Mutational analysis of a minibinder designed against SixA

The target is the phosphohistidine phosphatase SixA from Verrucomicrobiota.

Target sequence: MHLYLIRHAHALDGDDDVVRPLSPKGRKQIRAVGKWLRDTGAFEAVEIWHSPLRRAEETAKFLARRLKSKARLTDVGGLRPDDAADSIYKKLHQLRHPVALVGHEPHLSALASLLVAGESVPARFVFKKCSVLRLDRIDGVWAVRWQISPELV

Starting binder sequence: GLSTAELMKYAEEMTKDAPESAQDFAKNLVVSAPKKSAEELSEQAAKDLLALKAELTDDELLDLVSVYGVVMGGKSDELMKVIDQ

Structure prediction before any mutation:
């Protein structure tokens, strides 16, 4: 099983955190990462889970369009910044198909650490905005395949 | 929300490297937003985007959808469908 952990792209500031939209910088980040993923064929997710926060939803939507992905997009509980990693960890245990998650720090680093190292603390991964971490599950073991960020591609 | 000046700055930044027609689309959204209902603005934006589709790259079209979403406060699904046609 292939898993992609994606931190949302750069967003505008604003008083209402829930509805903060992507910034022009965030759009450029998605363009760069989306181009790399499409050109390499590295993105095989058939479903994209995203948090309900606008910046995560927009990252998922714009990234999927840039990739020309046919993945189904789903608003999934447990992906907010301060959600416990255990919720998503349990949902992933039952999955057999490739999935991408669009979420936030500190949740993503806690989740990645829990998957790979068996504990959510200390954080063992650094997620820059619009970065993508690919993990593969092989016989119940999660291994790192690669991590990219907009400035590397 | 964003002021008209902030929306104009956003629109200009998103389209600064795009053809003049894309720049005009983005500026017209900002100017039209206080003058039209959400339904009127959405209908006009969809028509205008469809007319630009053959001239612009996919990335330029997606940037215009982003401008629309910021101006309208989050409703971009209608314009995403225009790109898919």
């Amino acid at each position: 099983m292939h898993l992609y952990l994606i931190r949302h792209a750069h967003a505008l500031d604003g008083d209402d955190d829930v509805v903060r939209p992507l910034s022009p910088k965030g759009r450029k980040q998605i363009r760069a990462v989306g181009k790399w993923l499409r050109d390499t064929g590295a993105f095989e997710a058939v479903e994209i889970w995203h948090s309900p926060l606008r910046r995560a939803e927009e990252t998922a939507k714009f990234l999927a369009r840039r990739l020309k992905s046919k993945a189904r997009l789903t608003d999934v509980g447990g992906l907010r910044p301060d959600d416990a990693a255990d919720s998503i960890y349990k949902k992933l245990h039952q999955l057999r198909h490739p999935v991408a998650l669009v979420g936030h720090e500190p949740h993503l680093s806690a989740l990645a650490s829990l998957l790979v190292a068996g504990e959510s603390v200390p954080a063992r991964f650094v997620f820059k905005k619009c970065s993508v971490l690919r993990l593969d599950r092989i016989d119940g073991v999660w291994a790192v395949r690669w991590q990219i960020s907009p400035e590397l591609v | 929300g964003l002021s008209t000046a902030e929306l104009m700055k956003y629109a200009e930044e998103m389209t600064k490297d795009a053809p003049e027609s894309a720049q005009d689309f983005a500026k017209n959204l900002v100017v039209s937003a206080p003058k039209k209902s959400a339904e009127e603005l959405s209908e006009q934006a969809a028509k205008d985007l469809l007319a630009l589709k053959a001239e612009l790259t996919d990335d330029e079209l997606l940037d215009l959808v982003s401008v629309y979403g910021v101006v309208m406060g989050g409703k971009s699904d209608e314009l995403m469908k225009v790109i898919d046609q």

All structures are predicted, and every outcome is computed from their interfaces rather than measured.

The first variant, Met14→Glu, ranks far worse than the starting design. Met14, in the binder's first helix, rests against the target's Pro24 and Arg27, and with glutamate there the complex cannot be modelled reliably. A charged group is probably a poor substitute for methionine's nonpolar surface beside the proline ring.

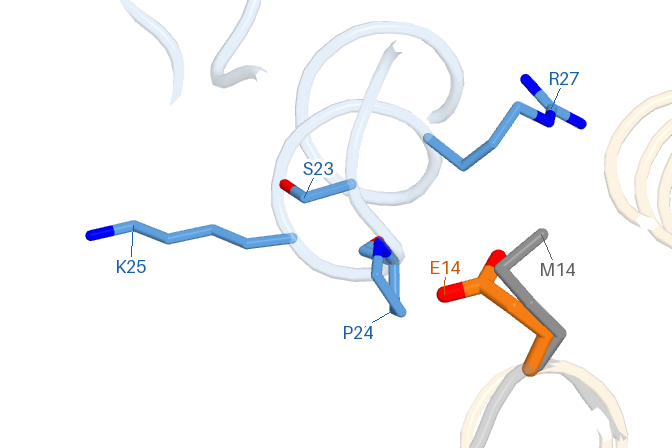
Met14→Glu is overlaid on the starting pose near the target's Ser23, Pro24, Lys25 and Arg27, with the old side chain gray, the new one orange and target residues blue. The close-ups each come from a single predicted structure, whose polar contacts are dashed; the text counts only contacts that most of the models share.

Val65→Ile is predicted to be beneficial. Both side chains reach from the binder's fourth helix to the target's Phe62, and the extra carbon may fit the aromatic ring more closely. The gain comes despite the binder's Glu13 losing a salt bridge to target Lys28 and its Met80 losing contact with target Lys61. This variant becomes the parent sequence.

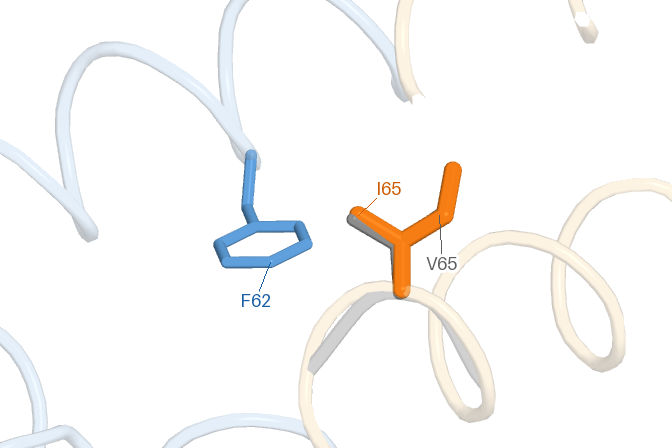
Val65→Ile is shown beside the target's Phe62.

Val71→Ile is predicted to be neutral and is not retained. This position is also in the binder's fourth helix, but neither residue makes steady contact with the target, so the added carbon apparently has nothing there to engage.

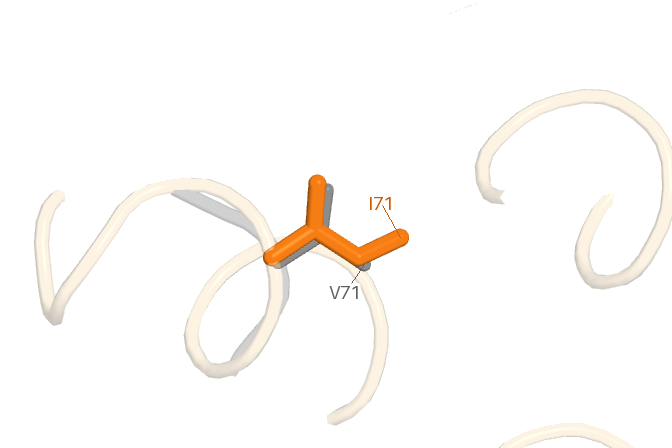
Val71→Ile is shown with no target residue near enough to draw.

Glu13→Leu ranks far below the parent sequence. Glu13, in the binder's first helix, lies against the target's Pro24, whereas the leucine variant has no dependable binding geometry. The proline contact alone does not explain this, although the site may need a polar or less branched side chain.

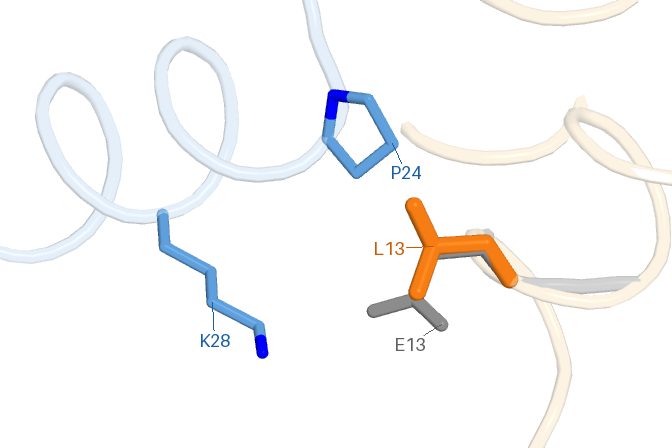
Glu13→Leu is overlaid on the parent pose near the target's Pro24 and Lys28.

The Met80→Tyr variant is expected to be a weaker binder. From the binder's fifth helix, methionine contacts the target's Phe62 and Arg65, and tyrosine keeps both while adding Lys61. The wider contact brings no advantage, perhaps because the hydroxyl-bearing ring fits awkwardly.

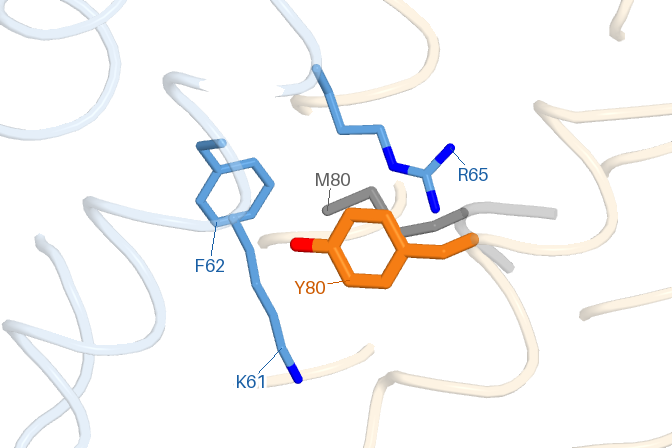
Met80→Tyr is shown with the target's Lys61, Phe62 and Arg65.

Asp59→Glu + Leu62→Trp + Asp77→Arg is predicted to be highly deleterious, and the binder's placement becomes uncertain. In the parent sequence, Asp59 forms salt bridges with the target's Arg31 and Arg66, Leu62 sits against its Phe62 and Arg65, and Asp77 pairs with its Lys61. A longer acid, a bulky ring and a charge reversal could each disturb these contacts, but their effects cannot be separated.

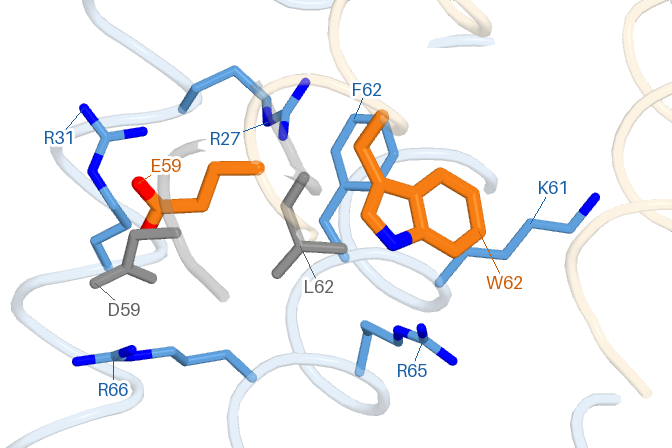
Leu62→Trp and Asp59→Glu are shown with the target's Arg27, Arg31, Lys61, Phe62, Arg65 and Arg66.

Gly73→Trp ranks much lower than the parent sequence. The glycine, in a binder loop, only grazes the target's Arg54, while tryptophan reaches the target's Leu12 and Pro21. Although the binder's Glu13 regains its salt bridge, its Tyr10, Asp77 and Met80 lose contact with target Leu12, Lys61 and Phe62, respectively. The large ring probably displaces existing interactions, and the loop may also need glycine's flexibility.

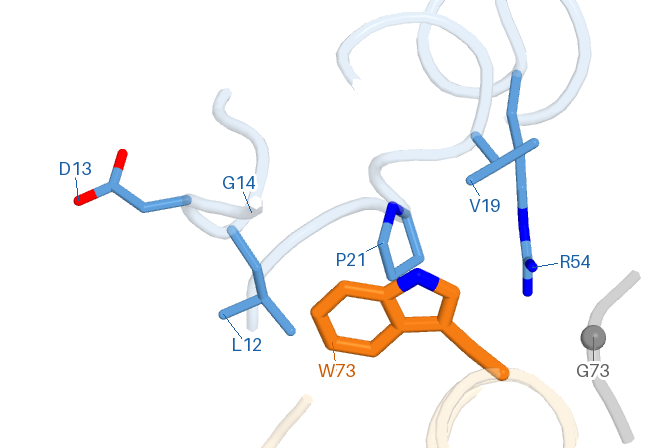
Gly73→Trp is shown with the target's Leu12, Asp13, Gly14, Val19, Pro21 and Arg54.

Ser76→Ile ranks better than the parent sequence and is carried forward. Serine, in the binder's fifth helix, has no consistent target contact, but isoleucine meets Lys61 and Phe62 of the target, plausibly extending the hydrophobic cluster around that ring. The binder's Met80 also recovers contact with target Lys61, and its Asp59 gains a backbone hydrogen bond with target Arg27.

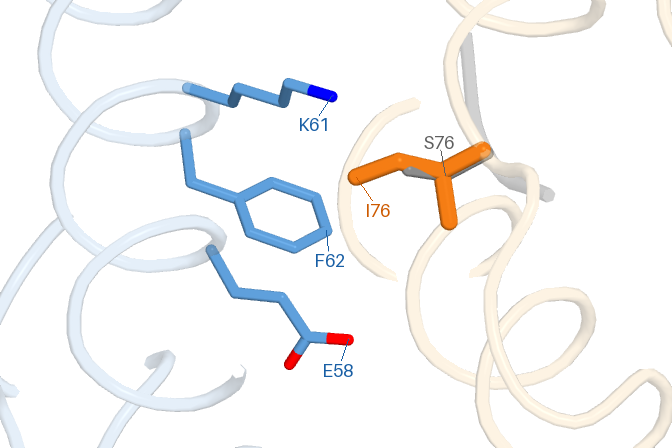
Ser76→Ile is shown with the target's Glu58, Lys61 and Phe62.

Ile65→Lys is predicted to be severely damaging. Isoleucine contacts the target's Phe62, whereas no credible complex emerges with lysine. The mutation likely puts a positive charge into a nonpolar contact on an already basic target face.

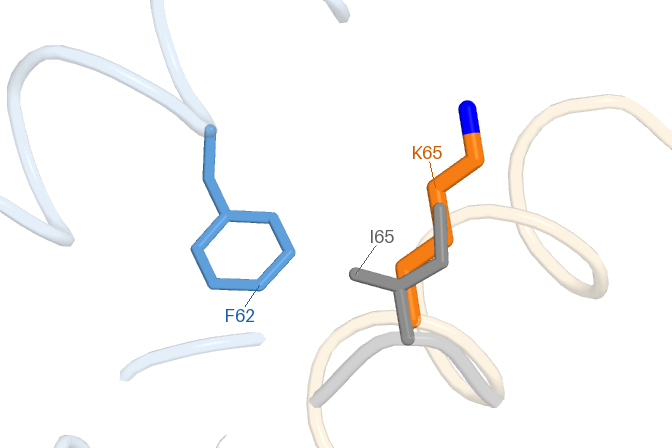
Ile65→Lys is overlaid on the parent pose beside the target's Phe62.

Glu60→Asp + Ser66→Ala + Ile83→Leu is predicted to be advantageous and becomes the parent sequence. In the binder's fourth helix, position 60 stays clear of the target, and Ala66 keeps serine's contacts with target Arg27 and Phe62. In the fifth, Leu83 brushes target Arg65, where isoleucine had no lasting contact. The binder's Met80 gains a backbone hydrogen bond with Arg65, while its Asp59 loses the one with Arg27. Alanine and leucine generally favor helices, which may help, but no single mutation can be credited.

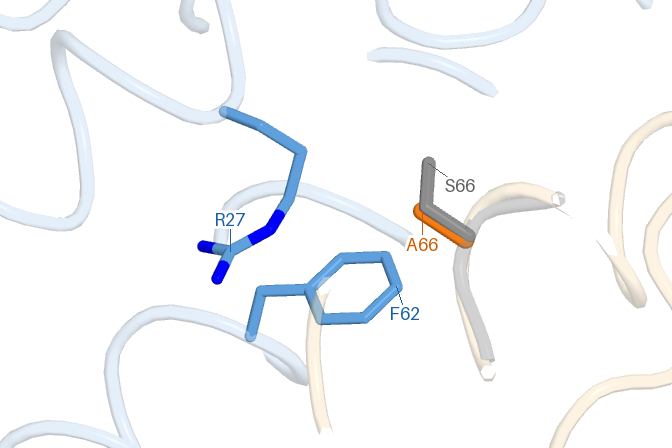
Ser66→Ala is shown with the target's Arg27 and Phe62.

Glu13→Gln ranks level with the parent sequence and is not adopted. Glutamine preserves the contact with the target's Pro24. Taken with the leucine result, this suggests that polarity or shape matters more here than negative charge.

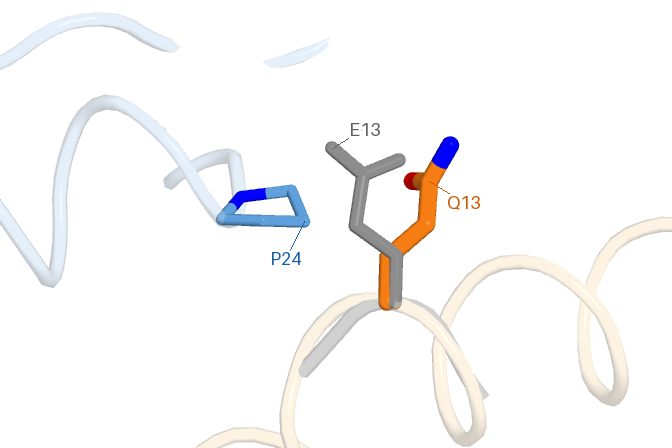
Glu13→Gln is shown beside the target's Pro24.

Met14→Glu, now made in the current parent sequence, ranks far worse. Glutamate only skims the target's Pro24 and Lys28, replacing methionine's fuller contact with Pro24 and Arg27. The binder's Tyr10 also loses its contacts with target Leu12 and Ser23 and its hydrogen bond to Leu22, which a new salt bridge from binder Asp63 to target Arg66 does not offset. Met14 thus appears to help seat the first helix.

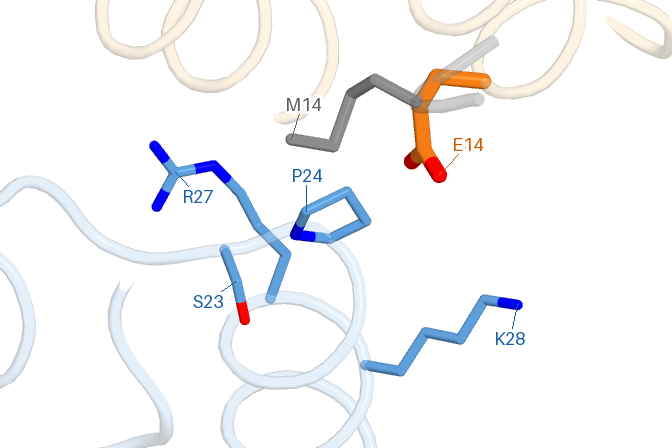
Met14→Glu is shown with the target's Ser23, Pro24, Arg27 and Lys28.

The Tyr10→Met variant is expected to be a much weaker binder. Tyrosine, in the binder's first helix, spans the target's Leu12, Ser23 and Pro24 and hydrogen-bonds to the backbone of its Leu22, while methionine keeps only Pro24. The binder's Glu13 also leaves Pro24, and its Asp59 loses close packing with target Arg66. The ring and hydroxyl together probably anchor this end of the interface.

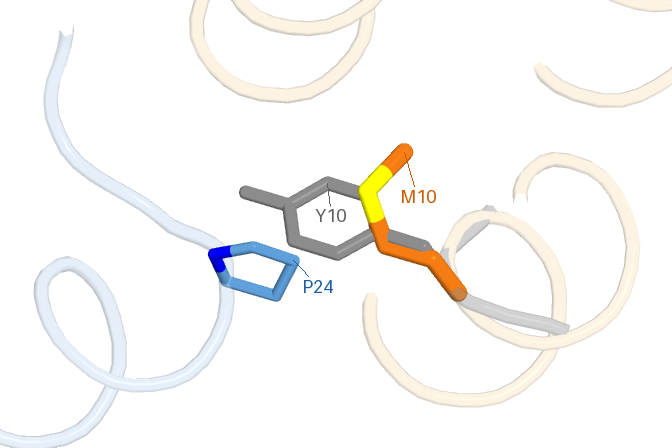
Tyr10→Met is shown near the target's Pro24, with the parent binder overlaid on the new pose.

Asp77→Phe is predicted to be deleterious. Aspartate, in the binder's fifth helix, forms a salt bridge with the target's Lys61, and phenylalanine finds no steady partner. Losing that charge pair with nothing in return is the likely cause.

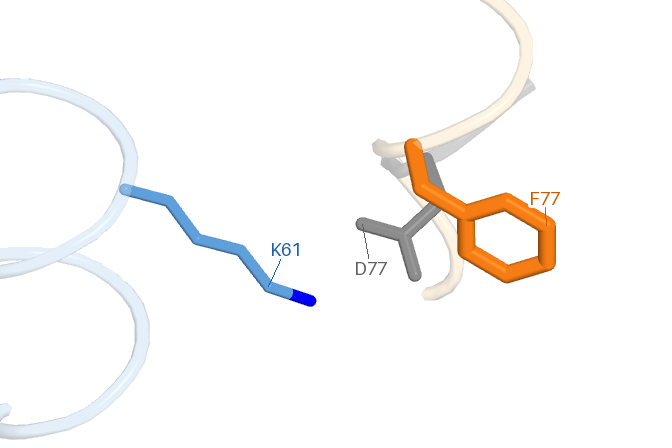
Asp77→Phe is shown near the target's Lys61.

Met80→Phe is predicted to be tolerated but brings no gain, so methionine stays. Both residues contact the target's Lys61, Phe62 and Arg65 and share the backbone hydrogen bond with Arg65. A ring evidently fits, which points to the hydroxyl as tyrosine's drawback, although that variant had a different parent sequence.

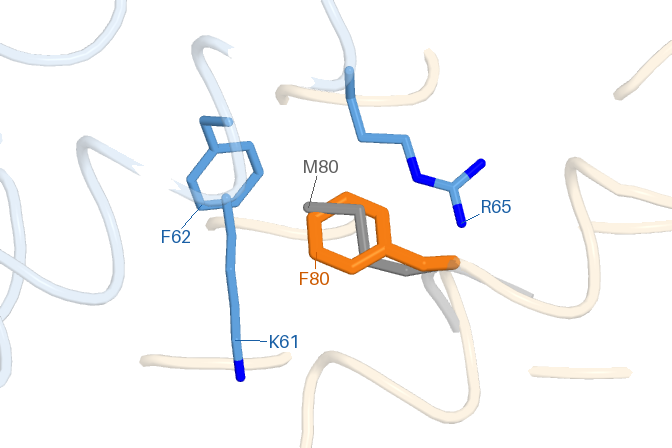
Met80→Phe is shown with the target's Lys61, Phe62 and Arg65.

Ala66→Leu ranks about the same as the parent sequence, which keeps alanine. Leucine adds the target's Leu22 to the contacts with Arg27 and Phe62, and the binder's Asp59 and Leu62 gain interactions with Arg27. However, binder Ile76 loses contact with target Lys61, so the gains and the loss may cancel.

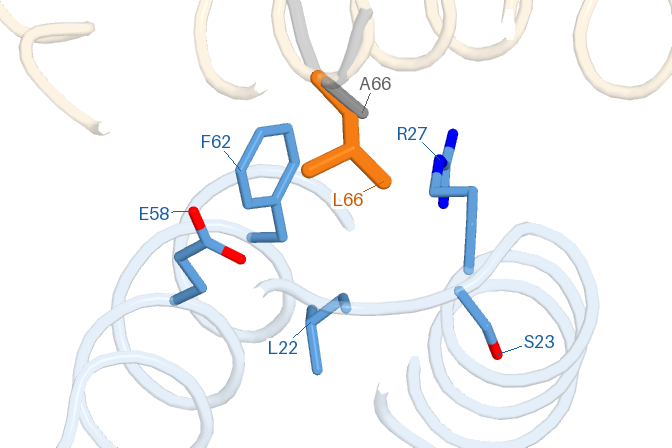
Ala66→Leu is shown with the target's Leu22, Ser23, Arg27, Glu58 and Phe62.

Met80→Leu is predicted to be neutral and is not retained. Leucine gives up methionine's contact with the target's Phe62 but keeps Lys61, Arg65 and the backbone hydrogen bond. Nonpolar contact along these two basic side chains seems to be sufficient.

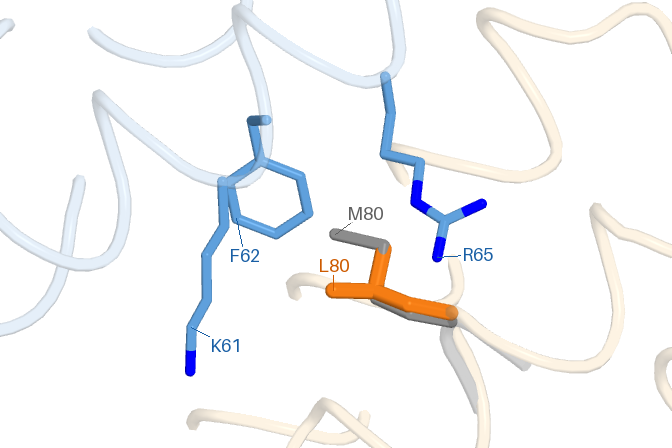
Met80→Leu is shown with the target's Lys61, Phe62 and Arg65.

The best design overall carries Glu60→Asp + Val65→Ile + Ser66→Ala + Ser76→Ile + Ile83→Leu. It ranks far better than the starting design, and its interface is predicted with confidence.

Final binder sequence: GLSTAELMKYAEEMTKDAPESAQDFAKNLVVSAPKKSAEELSEQAAKDLLALKAELTDDDLLDLIAVYGVVMGGKIDELMKVLDQ

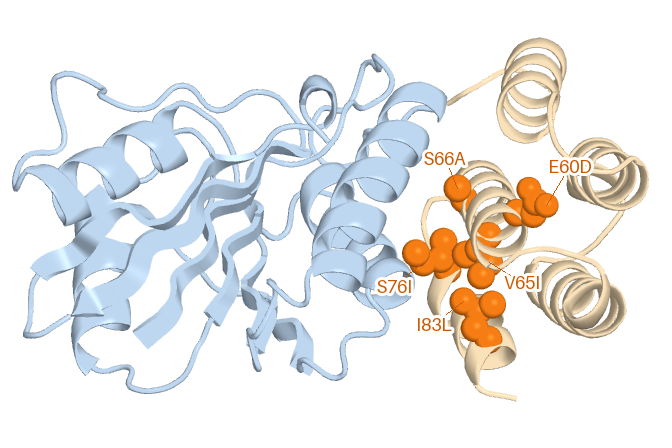
The final complex is shown with the target pale blue, the binder pale orange and the side chains that differ from the start as orange spheres.

The predictions favor a binder that covers two nonpolar patches on this target. Around the target's Pro24, they favor Tyr10 with its hydrogen bond to the Leu22 backbone, the nonpolar Met14, and a polar Glu or Gln at binder position 13. Around the target's Phe62, they favor isoleucine at binder positions 65 and 76, alongside Leu62. Position 66 accepts Ala or Leu, and position 80 accepts Met, Phe or Leu.

The surrounding target surface is basic and is met by binder acids: Asp58 pairs with Lys68, Asp59 with Arg66, Asp63 with Arg27 and Arg31, Asp77 with Lys61, and Asp84 with Arg65. Only Asp77 is tested alone, and the predictions favor keeping it. They disfavor glutamate at binder position 14, lysine at 65, leucine at 13, tyrosine at 80, tryptophan in the loop at 73 and the loss of Tyr10. Added bulk is predicted to help where it extends the cluster around the target's Phe62, but additional contacts alone do not ensure a higher rank.